Substitutions in an antibody Fv modelled against an Imm1 family immunity protein

The starting design is an antibody Fv that sits against the strands of an Imm1 family immunity protein from the Burkholderia cepacia complex, mainly through its heavy chain.

Starting design: VH: EVQLVESGGDLVKPGGSLKLSCAASGFKSKFSFYSWVRQTPDKRLEWVATIQTPGSILYYPDTVKGRFTISRDNAKNTLYLQMSSLKSEDTAMYYCTRGRMDLILFRGTMEYWGQGTSVTVSS VL: NIMMTQSPSSLAVSAGEKVTMNCKSSQSLLSSEYGKNYLAWYQQKPGQSPKLLIYWASTRYSGVPDRFTGSGSGTDFTLTISSVQTEDLAVYYCHQNLYYDQSTFGGGTKLEIK

Target: MNGKDCTSVVFSTDGETVFSARGGDDNRYVAFLAIATDDTFFTLIDPDKPDGECVDLVVGEQRGSYSMRQCVARATVIQAALHFCQFGKPDPSLNWQEG

Co-folded model of the target and the binder:
Amino acid sequence: MNGKDCTSVVFSTDGETVFSARGGDDNRYVAFLAIATDDTFFTLIDPDKPDGECVDLVVGEQRGSYSMRQCVARATVIQAALHFCQFGKPDPSLNWQEG
Amino acid sequence: EVQLVESGGDLVKPGGSLKLSCAASGFKSKFSFYSWVRQTPDKRLEWVATIQTPGSILYYPDTVKGRFTISRDNAKNTLYLQMSSLKSEDTAMYYCTRGRMDLILFRGTMEYWGQGTSVTVSS
Amino acid sequence: NIMMTQSPSSLAVSAGEKVTMNCKSSQSLLSSEYGKNYLAWYQQKPGQSPKLLIYWASTRYSGVPDRFTGSGSGTDFTLTISSVQTEDLAVYYCHQNLYYDQSTFGGGTKLEIK
């Protein structure tokens, strides 16, 4: 399969672990890491952004309102993706919100 | 036993504010779409707001965007709808709903509905 | 926004009769990404909350009797009750959610039992 870049990666020992990143306008990406078998979900965050403020983004074909803290830079996404490709885990040097 | 229980409906004056709550219990998975759907006195159903959990992605129709805010307290499994600048057309029974989400696939449905809480906006 | 039109607005039938009701959308509800029609049917009995009957146009939700059949694709959808029971007295709503910020319901079809 398939020509996907590090902004959208399916990595699986059993098909249940996913790292996903989407976006690109104005260096704004939304990324998460999910493990469905133990119901674990981590959202990559930028802790320097204000809490409680939201921005509208088109992600995939869906328009939604996202916390500004979920909007991370491309470089942060690449770092998270590389760590995931190597270890299958959240990069501990980056900031994640569980839940 | 899965359950959704709404509360907080009241009589308010135009321009007022109200916060609705929905207690969710018995659901195993954290992956879901929680929505508020209202039924107006003429029996029409209108979708009002959705929160995609986890990740807290929010969706609103234009009719309430900027006036209503959906939120969720993950620790308490409680969903909220903060309503402001209320108008007479906001008068309705407000239902809390939950839809199934497989890891990345939403079915587009409201599989569970609460009993509703009544909001009346009147002078 | 995607408009949903249901017909008829009401009908009355005798128990045991076949009932057909229609739902038409102003745009196709077929997702190009998933190959599914994002059309659902809900039943609301008097004094109760709505209950899901059918999703993806034709898939019965768990516990729904097989007398309820959903069909159609694209813009034209049908709910059929093959042999109406007295407990089927309800308003039936179709619903689309192709885009998550544009979820809409039809106006409903009221089914009465003579």

All structures and binding changes here are computed predictions, untested by experiment. Binder residues carry H: (heavy) or L: (light), target residues have no prefix, and numbering is sequential along each chain.

In CDR-H1, H:Lys30 and H:Phe31 meet Asp39, and H:Phe31 shares Phe41 with H:Pro54 of CDR-H2. That loop also runs along the Arg63 to Tyr66 strand, pairing backbones at Ser65. CDR-H3 reaches Ala34, while CDR-L3 hydrogen-bonds to Gln62. Each candidate is compared with the template, the best design so far.

1. What does H:p.Phe31Leu/H:p.Ile57Leu do? It is predicted to weaken binding greatly. In the template, H:Phe31 rests on Asp39 and Phe41, and H:Ile57 on Tyr66. Both replacements stay hydrophobic, so shape may matter, but the candidate cannot be placed reliably enough to tell.

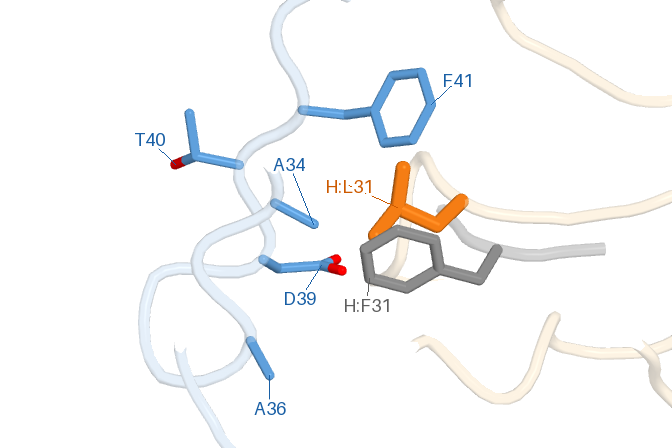
H:p.Phe31Leu near Asp39 and Phe41, with the old side chain gray, the new one orange and target residues blue. Each close-up shows one of several predicted models, with close polar atoms joined by dashes; only those that persist from model to model count as bonds in the text.

2. How does H:p.Ser29His/L:p.Asp101Ser fare? A much weaker binder is expected. H:Ser29 only grazes Asp39, as L:Asp101 does Arg63. Removing a negative charge near arginine could cost some attraction, though there is no dependable model of this complex to check.

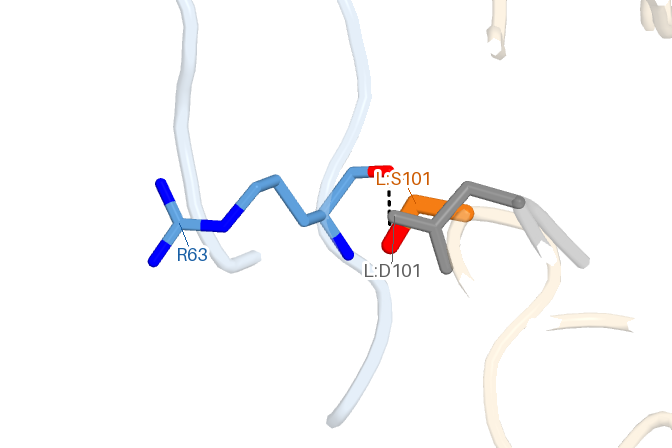
L:p.Asp101Ser beside Arg63.

3. What follows from H:p.Lys30Glu/H:p.Gly55Asp? The pair is predicted to be deleterious. H:Glu30 loses hold of Asp39, as does its neighbour H:Phe31, plausibly because the two carboxylates repel. H:Asp55 also lacks the backbone hydrogen bonds that glycine makes to Gln70 and Gly99, so either substitution could be responsible.

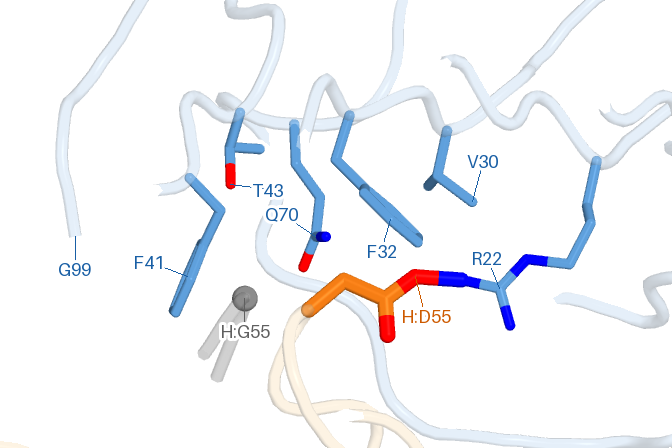
H:p.Gly55Asp among Phe32, Gln70 and Gly99.

4. How does H:p.Ser29Arg/L:p.Tyr100His compare? It is predicted to weaken binding. H:Arg29 merely brushes Ala36 and Asp39, and L:His100 keeps tyrosine's contacts with Gln62. H:Phe106 gains packing against Arg22 and Phe32, but H:Pro54 and H:Gly55 let go of Gly99, which may contribute.

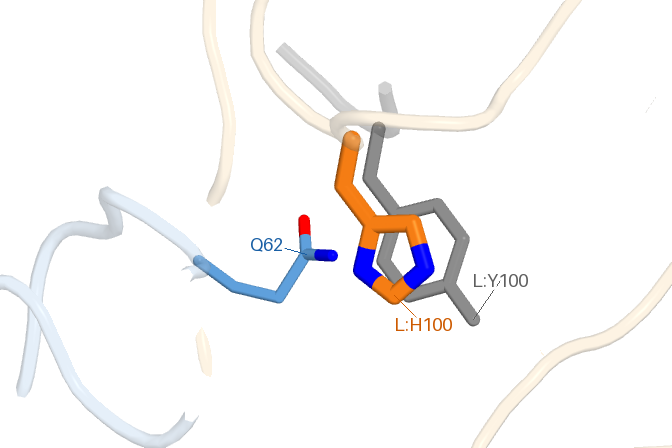
L:p.Tyr100His beside Gln62.

5. What about H:p.Tyr59Gln/H:p.Leu103Val? Predicted binding falls sharply, and no trustworthy placement emerges. The template lays H:Tyr59 over Arg63 and Gly64, and H:Leu103 against Ala34. Losing a flat ring and shortening a hydrophobic side chain may loosen both patches.

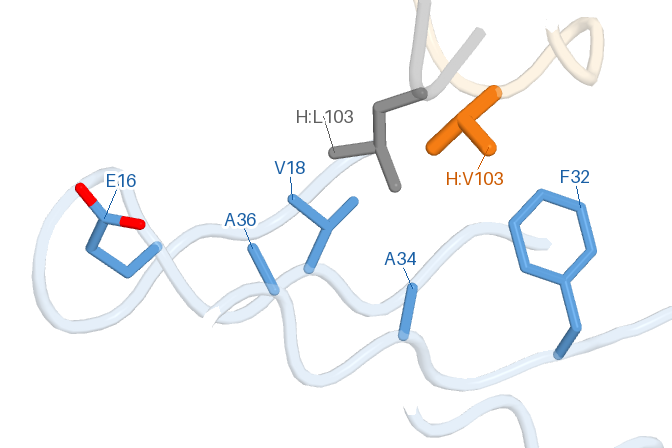
H:p.Leu103Val near Val18, Phe32 and Ala34.

6. What is the effect of H:p.Ser56Phe/L:p.Tyr99Phe? It is predicted to be neutral, and the template stays. Serine skims Ser65 and Gln70, whereas H:Phe56 lies against Phe41 and Gly99, and other residues gain packing on Phe32 and Ala34. Lost contacts elsewhere with Asp39 and Gly99 may offset this. L:Phe99, like tyrosine, hardly meets Glu61 and Gln62.

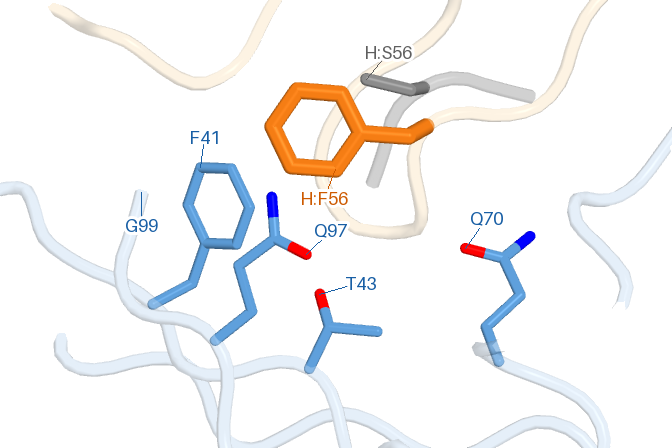
H:p.Ser56Phe near Phe41, Gln70 and Gly99.

7. Where does H:p.Phe31Val/H:p.Leu58Thr lead? This candidate is expected to be a weaker binder. The smaller H:Val31 reaches Phe41 but no longer Asp39, while H:Thr58 preserves the backbone pairing with Ser65. H:Lys30 stops packing against Asp39 and H:Gly55 loses its bond to Gly99, suggesting a looser fit with nothing gained in return.

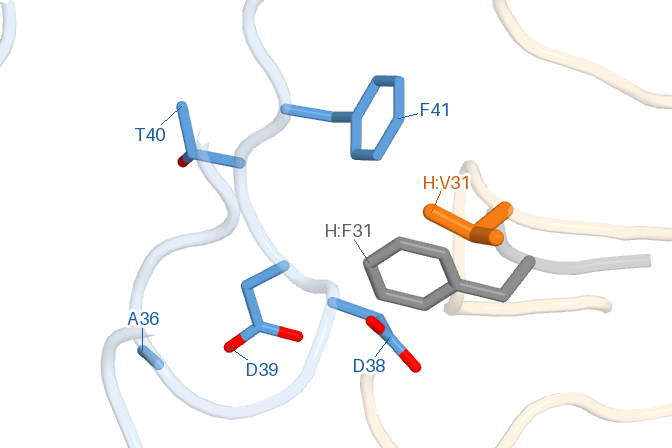
H:p.Phe31Val near Asp39 and Phe41.

8. How does H:p.Phe31Ile/H:p.Gly55Gln fare? It is predicted to strengthen binding and becomes the template. H:Ile31 keeps Phe41 and gives up Asp39. H:Gln55 retains the backbone bond to Gln70 and adds packing on Phe41, using a side chain that glycine lacks. Its bond to Gly99 disappears, but H:Lys30 now bonds to that residue's backbone. Fuller coverage of Phe41 may explain the gain, though neither substitution is tested alone.

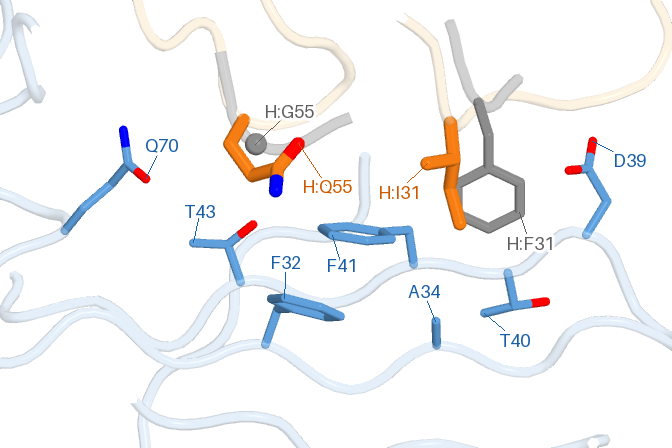
H:p.Phe31Ile/H:p.Gly55Gln around Asp39, Phe41 and Gln70.

9. What does H:p.Lys30Gln/H:p.Ser56Asn do? The pair is predicted to be beneficial and is carried forward. H:Gln30 keeps lysine's packing and both hydrogen bonds with Asp39, since an amide can also donate to a backbone carbonyl, but drops the Gly99 bond. H:Asn56, like serine, only grazes Ser65. These contacts do not explain the improvement.

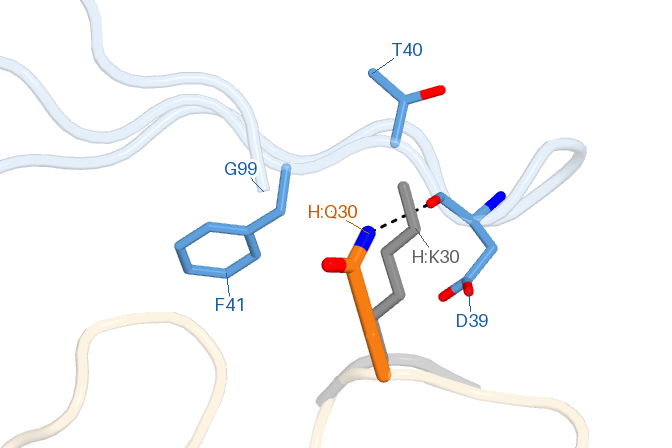
H:p.Lys30Gln near Asp39 and Gly99.

10. What comes of L:p.Tyr99Phe/L:p.Tyr100Arg? Predicted binding is essentially unchanged, so the template stands. L:Phe99 remains at the fringe of Glu61 and Gln62. L:Arg100 packs and bonds with Gln62 as tyrosine does, probably tolerated because that bond comes from the binder's backbone.

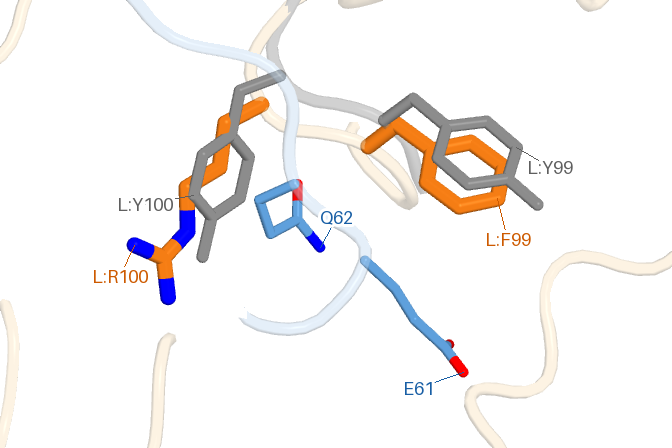
L:p.Tyr99Phe/L:p.Tyr100Arg beside Glu61 and Gln62.

11. And H:p.Ser29Gly/L:p.Tyr100His? A weaker binder is expected. In the current template H:Ser29 hydrogen-bonds to Asp39, and glycine, having no hydroxyl, makes no lasting contact. L:His100 preserves the Gln62 contacts, yet it also appears in candidate 4 and may share the blame.

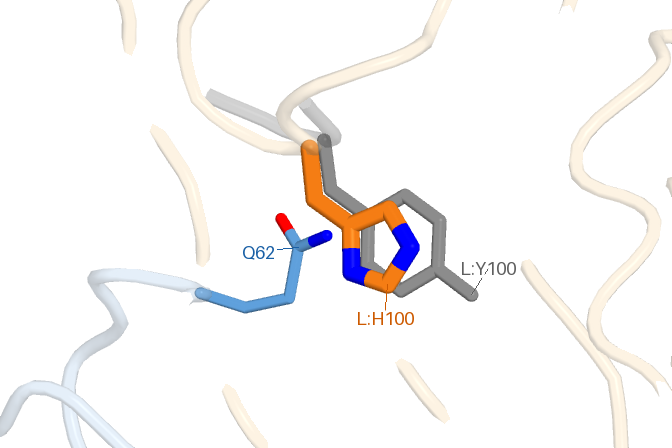
L:p.Tyr100His next to Gln62.

12. How does H:p.Ser29Thr/H:p.Gln55Val compare? It is predicted to be strongly deleterious. H:Thr29 still bonds to Asp39, and H:Val55 keeps Phe41 and Gln70 while adding Thr43. New contacts appear elsewhere too, including a salt bridge from H:Asp62 to Arg63. The contacts leave the loss unexplained, although two β-branched side chains might strain their loops.

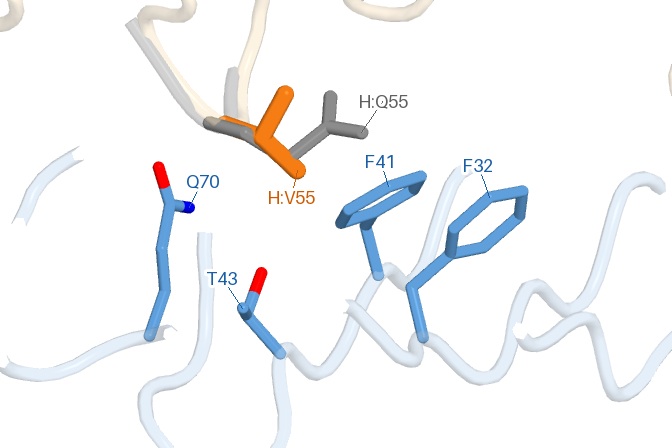
H:p.Gln55Val among Phe41, Thr43 and Gln70.

13. What follows from L:p.Glu33Lys/L:p.Tyr100Leu? The candidate is expected to be a stronger binder and takes over as template. In CDR-L1, the salt bridge from L:Glu33 to Arg22 is lost, and lysine only brushes Ser8. L:Leu100 maintains the Gln62 contacts. Meanwhile H:Phe106 settles against Arg22 and Phe32, and H:Leu58 against Ser65. This packing may outweigh the salt bridge, but the credit cannot be divided between the substitutions.

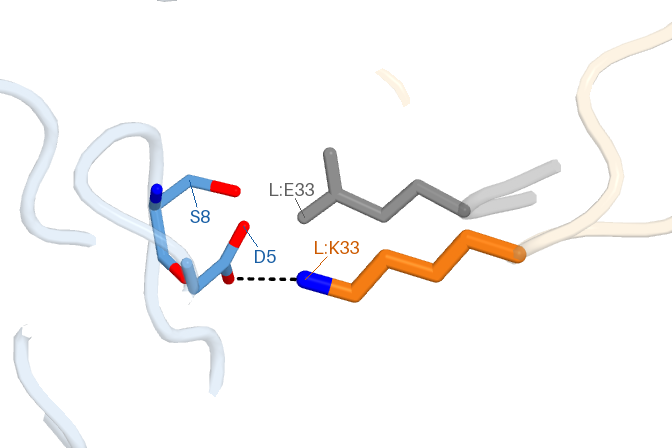
L:p.Glu33Lys near Asp5 and Ser8, with the old binder superposed on the new pose.

14. What is the effect of H:p.Pro54Ile/H:p.Met101Tyr? Binding is predicted to weaken markedly. H:Ile54 keeps Phe41 and trades Gly99 for Phe32 and a backbone bond to Thr43. H:Tyr101 loses methionine's contact with Phe32, and H:Gln55 leaves Phe41. Rigid proline may hold CDR-H2 in shape, and flexible methionine may fit where a ring cannot.

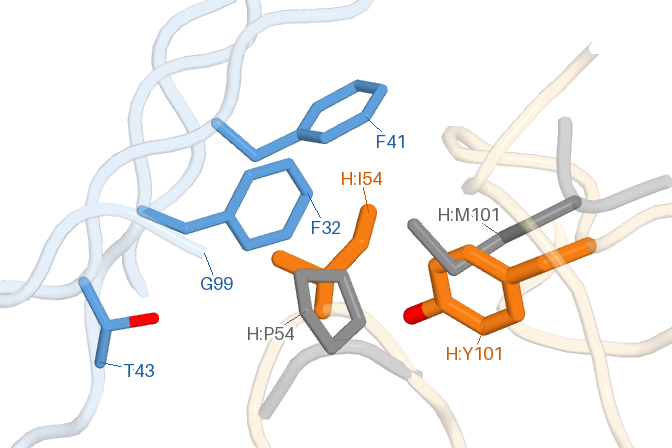
H:p.Pro54Ile/H:p.Met101Tyr around Phe32, Phe41, Thr43 and Gly99.

15. What about H:p.Leu58Asn/H:p.Leu103Val? A far weaker binder is expected. H:Asn58 keeps the backbone pairing with Ser65 but not the packing. H:Leu103 spans Val18, Phe32 and Ala34, whereas valine reaches only Phe32, which H:Phe106 now leaves. Together with candidate 5, this suggests that the hydrophobic patch needs leucine's reach, though valine is never tried alone.

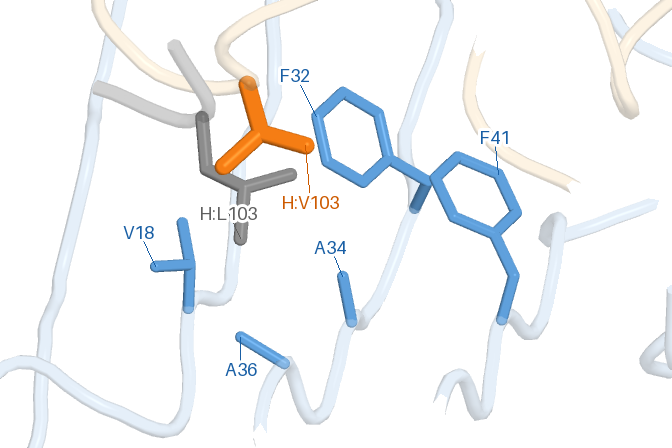
H:p.Leu103Val facing Val18, Phe32 and Ala34.

16. Where does H:p.Gln30Lys/H:p.Pro54Ile lead? It is predicted to weaken binding. H:Lys30 bonds to the backbone of Gly99 instead of that of Asp39. H:Ile54 again swaps Gly99 for Phe32 and Thr43, and H:Gln55 again leaves Phe41, hinting that proline positions its neighbour.

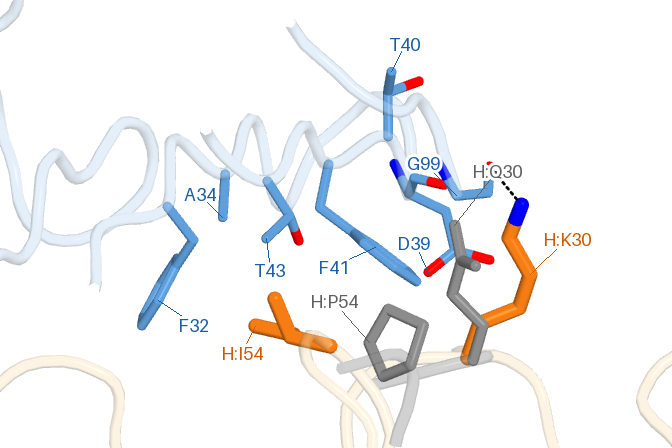
H:p.Gln30Lys/H:p.Pro54Ile around Asp39, Phe41, Thr43 and Gly99.

The best design is candidate 13, which is predicted to bind far more strongly than the start. It carries H:p.Lys30Gln/H:p.Phe31Ile/H:p.Gly55Gln/H:p.Ser56Asn and L:p.Glu33Lys/L:p.Tyr100Leu.

Final design: VH: EVQLVESGGDLVKPGGSLKLSCAASGFKSQISFYSWVRQTPDKRLEWVATIQTPQNILYYPDTVKGRFTISRDNAKNTLYLQMSSLKSEDTAMYYCTRGRMDLILFRGTMEYWGQGTSVTVSS VL: NIMMTQSPSSLAVSAGEKVTMNCKSSQSLLSSKYGKNYLAWYQQKPGQSPKLLIYWASTRYSGVPDRFTGSGSGTDFTLTISSVQTEDLAVYYCHQNLYLDQSTFGGGTKLEIK

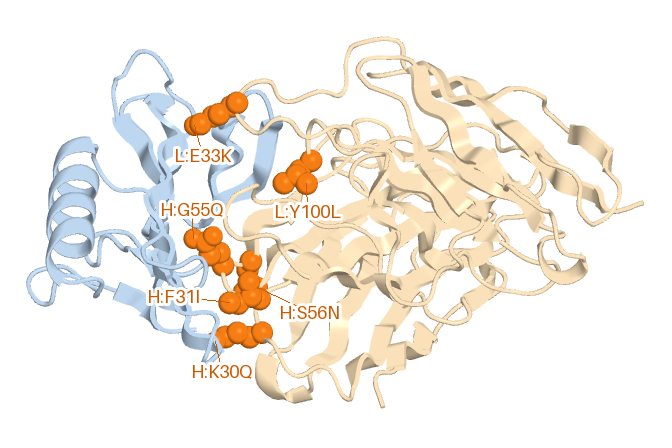
The final complex, with the target pale blue, the binder pale orange and side chains that differ from the start as orange spheres.

The predictions favor a binder that covers the target's hydrophobic strand surface. H:Ile31, H:Pro54 and the long, polar H:Gln55 surround Phe41, while the nonpolar H:Met101, H:Leu103 and H:Phe106 gather on Phe32. Beside this core, they favor neutral hydrogen-bond donors, H:Ser29 and H:Gln30, at Asp39. Along Arg63 to Tyr66, they retain the bulky H:Ile57, H:Leu58 and H:Tyr59, with backbone pairing at Ser65. L:Leu100 bonds to Gln62 through its backbone, and tyrosine or arginine also appears to fit there.

Judging from paired substitutions, the predictions disfavor acidic residues in place of H:Gln30 and H:Gln55, valine in place of H:Gln55 or H:Leu103, histidine in place of L:Leu100, and replacing H:Ser29 or H:Pro54. Added contacts alone do not ensure stronger predicted binding.